Designing a minibinder for a barstar domain protein

The target is a barstar (barnase inhibitor) domain-containing protein from Pseudomonadota, and the sequence used here may be just one domain of it.

Target sequence: MSDLCRRLQNVQEAGVYRLNCPLADLRESAAECGFAMFEADIAAASGKGEVLAELARAIAAPDWFGHNWDALADTLGDLSWRPAPGYVLLLHGESSGEPRLDNVLDATVSFWELQHKAFWVFFA

Its binding site centres on a beta strand, bordered by other strands and a helix. The binder has 67 residues. Nothing here is measured: the structures are predictions, and every binding outcome is inferred from them.

Starting binder: SLSPEAREVVRRFEELLARARAGELSREELRRRFEALRRELARVHSGPVLSRRDPETGFFAPVIYAQ

At the start, the binder's first strand pairs with the target's, with backbone hydrogen bonds from binder S51 to target R18 and from binder R53 to target V16. Binder L50, R52 and F60 rest against target Y17. Each round begins from the best design so far, and only replacements that improve on it are kept.

What does R38→Y, in the binder's second helix, do?

Prediction: The modelled interaction stays about the same. The arginine sits near target R18, positive beside positive, whereas tyrosine only grazes it. Removing that likely repulsion seems insufficient on its own.

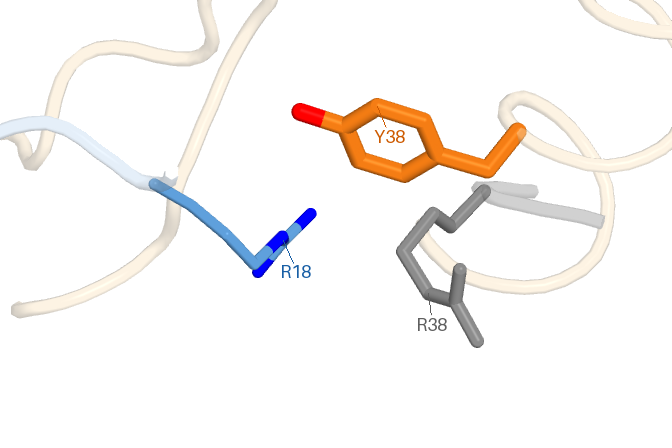
Binder R38→Y beside target R18, with the old side chain gray, the new one orange and the target residue blue. Here and below, any dashes link polar atoms that lie close in one sampled model; a bond that most other predictions lack is treated as absent in the text.

How does L50→F, in the binder's first strand, fare?

Prediction: It performs much like the starting design in silico. Leucine lies against target Y17, and the larger phenylalanine also reaches target L4, R7 and L19. There appears to be room for a ring, but wider contact brings no clear gain.

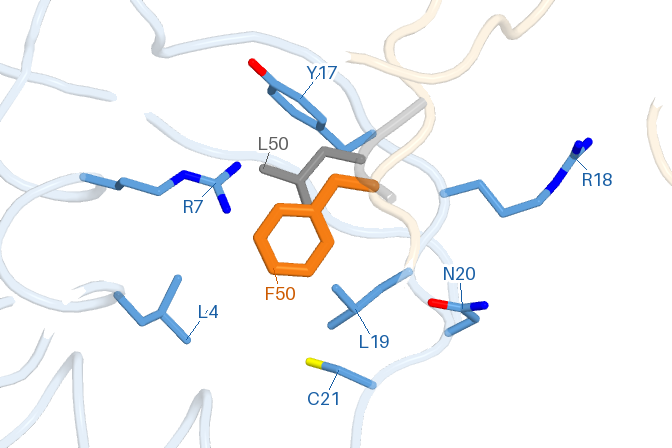
Binder L50→F among target residues including L4, R7, Y17 and L19.

What follows from S51→V + V63→H, one in each binder strand?

Prediction: The modelled interaction gets much weaker. Binder S51 normally pairs with the backbone of target R18, while V63 has no consistent contact. The variant cannot be placed reliably on the target, so its contacts are unknown and neither replacement can be singled out.

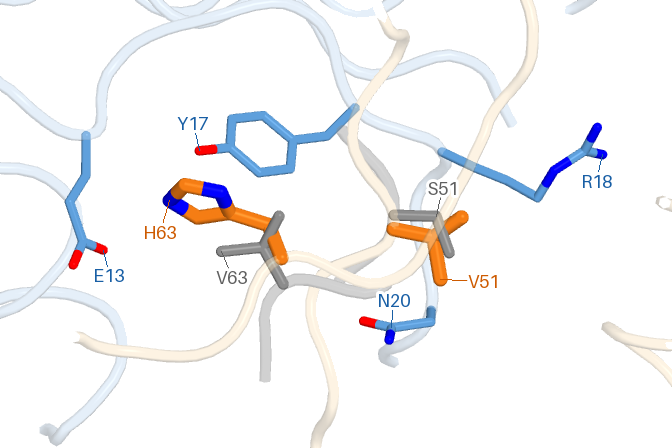
Binder S51→V + V63→H with target E13, Y17, R18 and N20.

What happens with L50→S + Y65→D, in the binder's first and second strands?

Prediction: The pair underperforms in silico. Serine trades leucine's packing against target Y17 for a hydrogen bond to target R7, and aspartate loses tyrosine's contact with that arginine. The new bond probably does not repay the lost packing.

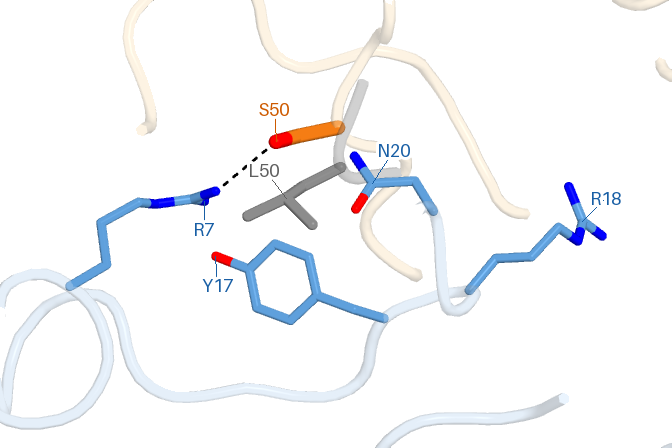
Binder L50→S with target R7, Y17, R18 and N20.

How do the binder's strands respond to S51→N + F60→L?

Prediction: This variant underperforms by a wide margin in silico. It alters the residue paired with target R18 and removes the ring lying against target Y17 and R18. No dependable bound arrangement emerges, and either replacement could be responsible.

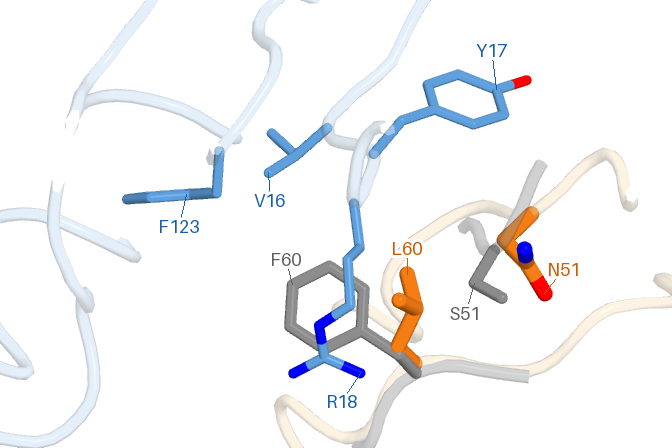
Binder S51→N + F60→L, overlaid on the earlier pose, with target V16, Y17, R18 and F123.

What if the binder's first strand carries L50→K alone?

Prediction: A far weaker modelled interaction results. Leucine's contact with target Y17 gives way to an uncertain placement of the whole binder. Lysine's charged tip is costly to shield from water, which may explain why it fares so much worse here than phenylalanine.

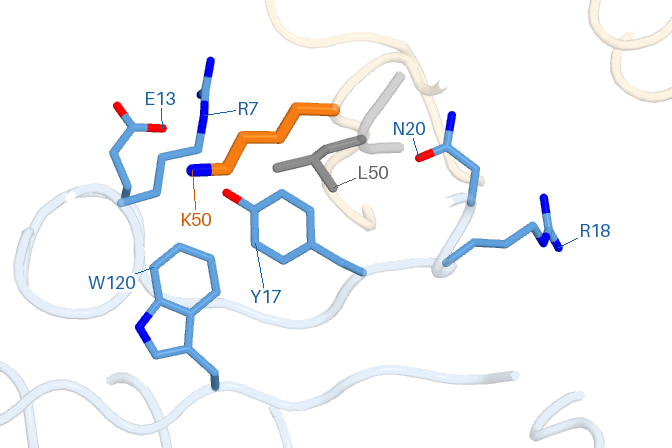
Binder L50→K, overlaid on the earlier pose, near target residues including R7, Y17 and W120.

And what of L50→K + R53→K, both in that strand?

Prediction: The combination heavily underperforms the starting design in silico. Binder R53 forms salt bridges with target D102 and D106, besides contacting V16. Lysine keeps the charge, but the variant has no trustworthy docked position. Since L50→K alone is so damaging, this round says little about position 53.

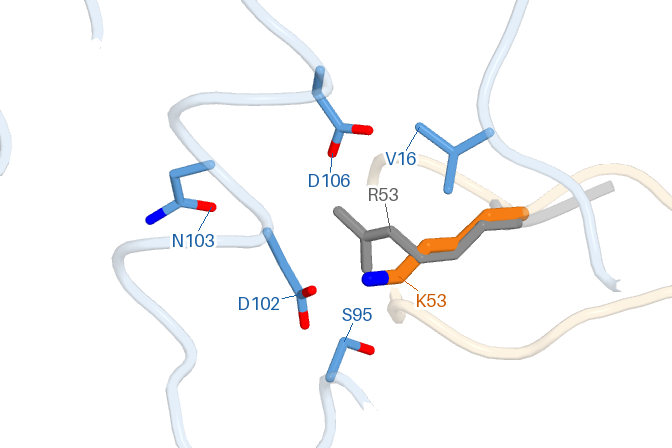
Binder R53→K, overlaid on the earlier pose, near target residues including V16, D102 and D106.

What is the effect of F60→E, in the binder's second strand?

Prediction: The modelled interaction weakens sharply. Phenylalanine covers target Y17 and R18, and although glutamate could in principle attract the arginine, no convincing complex forms. The position seems to need a broad packing surface more than an opposite charge.

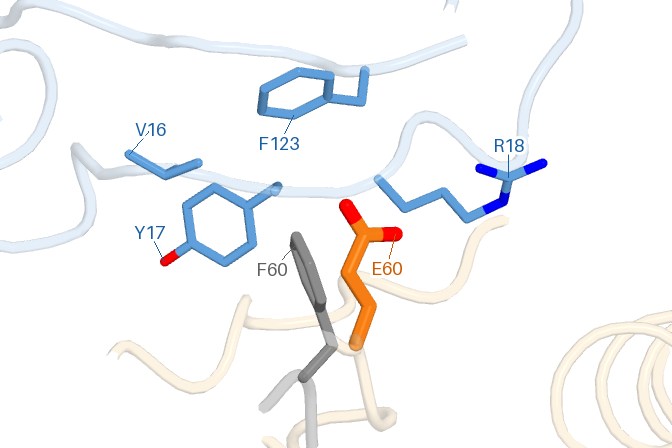
Binder F60→E with target V16, Y17, R18 and F123.

Where does R38→E + P55→N, in the binder's second helix and a loop, lead?

Prediction: Little changes in silico. Glutamate turns the like-charge pairing with target R18 into a salt bridge, while asparagine, like proline, only brushes target D106. Salt bridges often gain little because both partners must shed water, which may apply here.

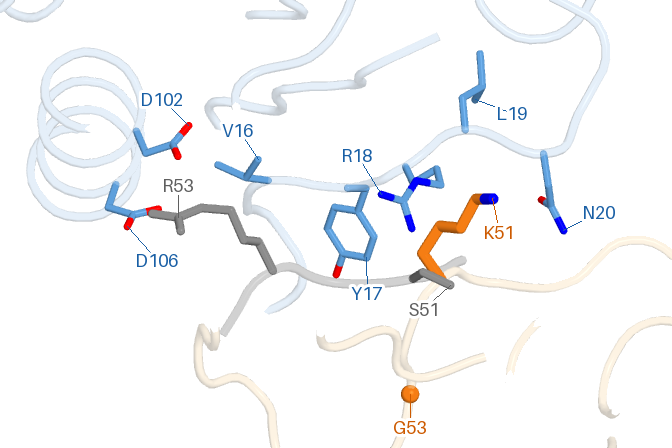

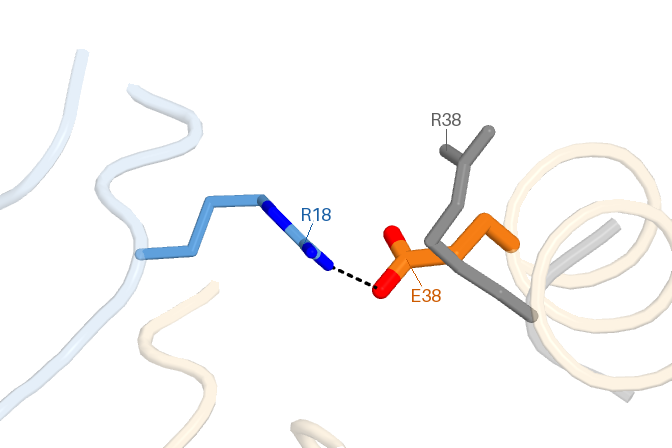

Binder R38→E with target R18.

What comes of F60→Y, in the binder's second strand?

Prediction: The modelled interaction gets stronger, making this the best design so far. Tyrosine keeps the aromatic ring and meets target Y17 and R18 just as phenylalanine does. Its hydroxyl may suit the polar surroundings of the arginine, but the contacts do not explain the gain.

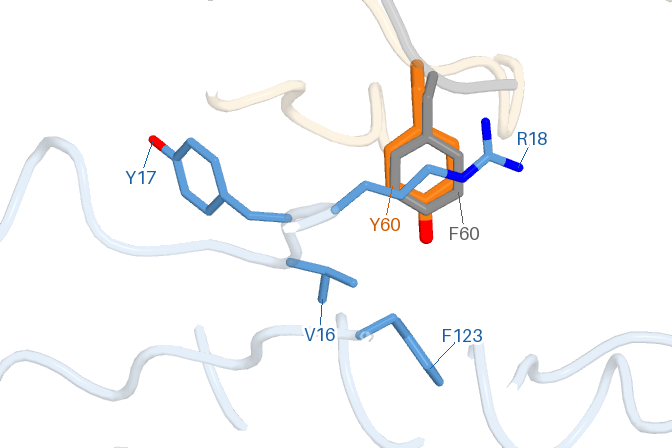
Binder F60→Y with target V16, Y17, R18 and F123.

With Y60 carried forward, how does L50→F + Y60→Q compare?

Prediction: It underperforms the best design so far in silico. Binder L50 now touches target Y17, L19 and F122, and phenylalanine adds L4 and W120. Glutamine keeps contact with target R18 but loses Y17. Elsewhere, binder P48 and I64 gain contacts, while binder R52 and R53 lose their hydrogen bonds to target A14 and V16. Losing the ring at 60 is a plausible cause, since L50→F is neutral in the starting design, though this round does not isolate it.

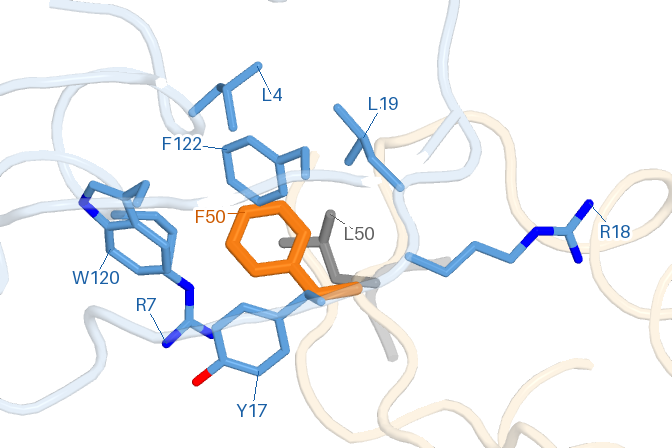
Binder L50→F among target residues including L4, Y17, L19, W120 and F122.

What does Q67→N do at the binder's C-terminus?

Prediction: The modelled interaction is essentially unchanged. Neither amide holds a lasting contact with the target, so shortening this loop side chain probably has little to disturb.

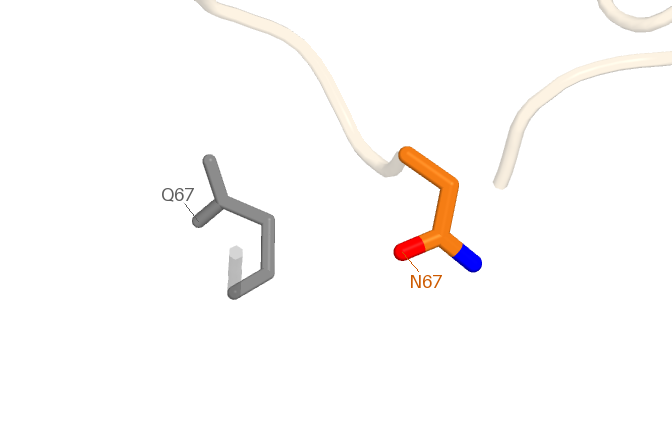
Binder Q67→N, with the old binder overlaid on the new pose and no target residue near enough to draw.

How about Q67→R at the same position?

Prediction: This comes out about level in silico, and Q67 stays. Arginine adds length and positive charge but, like glutamine, finds no stable partner on the target.

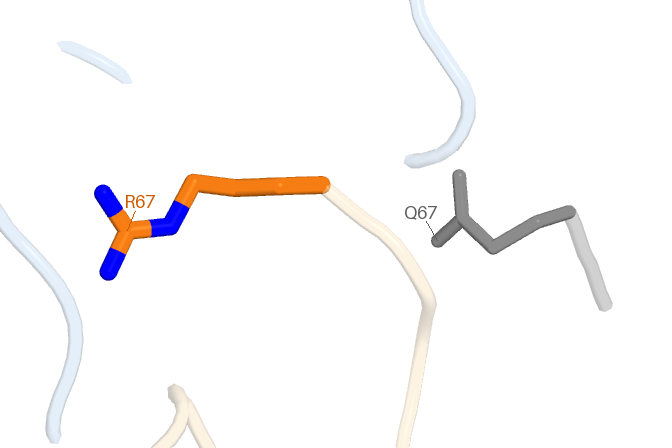
Binder Q67→R, with the old binder overlaid on the new pose and no target residue within drawing range.

What results from R38→Y + A66→L, in the binder's second helix and its tail?

Prediction: The pair outperforms the best design so far in silico, and both replacements are kept. Binder R38 has no regular contact at this stage, and tyrosine skims target R18. Alanine lightly touches target R7, whereas leucine brushes D3, L4 and C21. Binder I64 also settles against target R7 and Y17 as Y65 leaves R7, and binder V49 changes how it hydrogen-bonds to target N20. The neutral result for R38→Y alone suggests a role for the leucine, but that test used a different background.

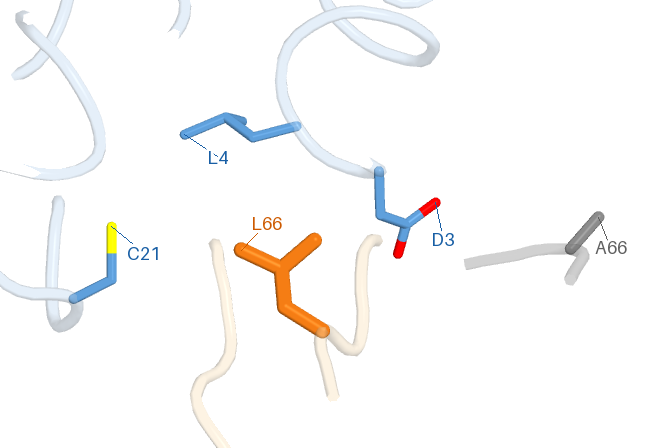
Binder A66→L, with the old binder overlaid on the new pose, beside target D3, L4 and C21.

How does this design take L50→E + Y60→L, one in each strand?

Prediction: The modelled interaction becomes far weaker. Beforehand, binder L50 lies against target Y17 and L19, and Y60 against Y17 and R18. Afterwards, the binder's placement is unresolved. A charge at 50 and a missing ring at 60 both echo earlier losses, so both may contribute.

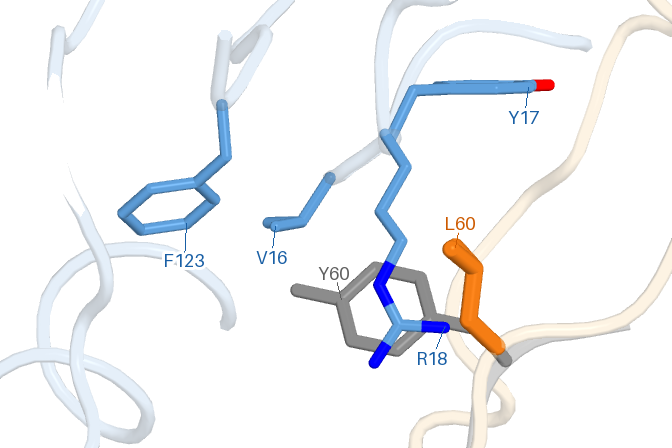
Binder Y60→L, overlaid on the earlier pose, with target V16, Y17, R18 and F123.

What happens when the binder's first strand takes S51→W?

Prediction: In silico, it underperforms severely. The backbone hydrogen bond to target R18 survives, tryptophan adds packing against that residue, and binder V49 regains backbone pairing with target N20. These contacts do not account for the loss, although the bulky ring may be hard to accommodate.

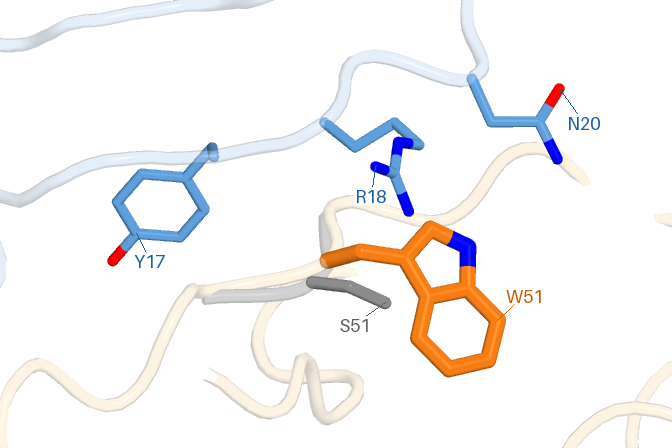
Binder S51→W with target Y17, R18 and N20.

What does Y38→F + R52→E do, in the binder's second helix and first strand?

Prediction: The modelled interaction strengthens, and both replacements are kept. Phenylalanine rests against target R18, which tyrosine only grazes. Glutamate keeps arginine's contact with target Y17 but loses its hydrogen bond to the A14 backbone. Elsewhere, binder E35 gains a salt bridge with target R18, binder V49 pairs with the backbone of target N20, and binder L50 reaches target W120, while binder R53 releases target V16. A less positive binder may suit a site bearing arginines, but the two replacements cannot be credited separately.

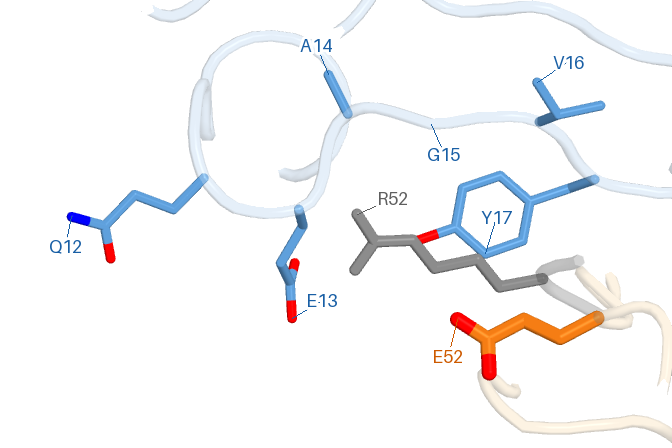
Binder R52→E beside target residues Q12 through Y17.

The best design overall carries R38→F + R52→E + F60→Y + A66→L. It far outperforms the starting design in silico, and its interface is predicted with confidence.

Final binder: SLSPEAREVVRRFEELLARARAGELSREELRRRFEALFRELARVHSGPVLSERDPETGFYAPVIYLQ

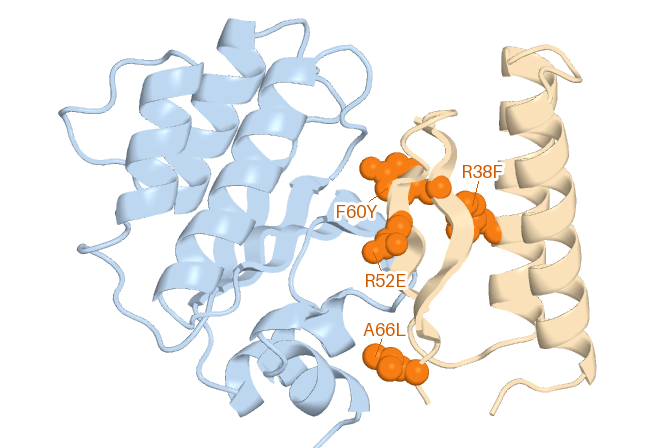
The whole final complex, with the target pale blue, the binder pale orange and the side chains that differ from the start as orange spheres.

For this target, the predictions favor a binder strand that pairs with the target's own, joining binder V49 and S51 to the backbone of target N20 and R18. Serine is the safest choice at 51, where every variant does far worse in silico, though only tryptophan is tested alone. Binder position 50 calls for a hydrophobic side chain against target Y17, L19, W120 and F122, and leucine is enough. Position 60 favors an aromatic ring beside target R18, with tyrosine ahead of phenylalanine.

Around that core, the favored design meets target R18 with binder F38 and E35, target Y17 with binder E52, V63 and I64, and the target helix at D3, L4 and R7 with binder L66. The evidence for these is less direct, since F38, E52 and L66 all arrive in paired replacements. The predictions argue against charge at 50, great bulk at 51 and loss of the ring at 60, and against assuming that an added contact means stronger binding.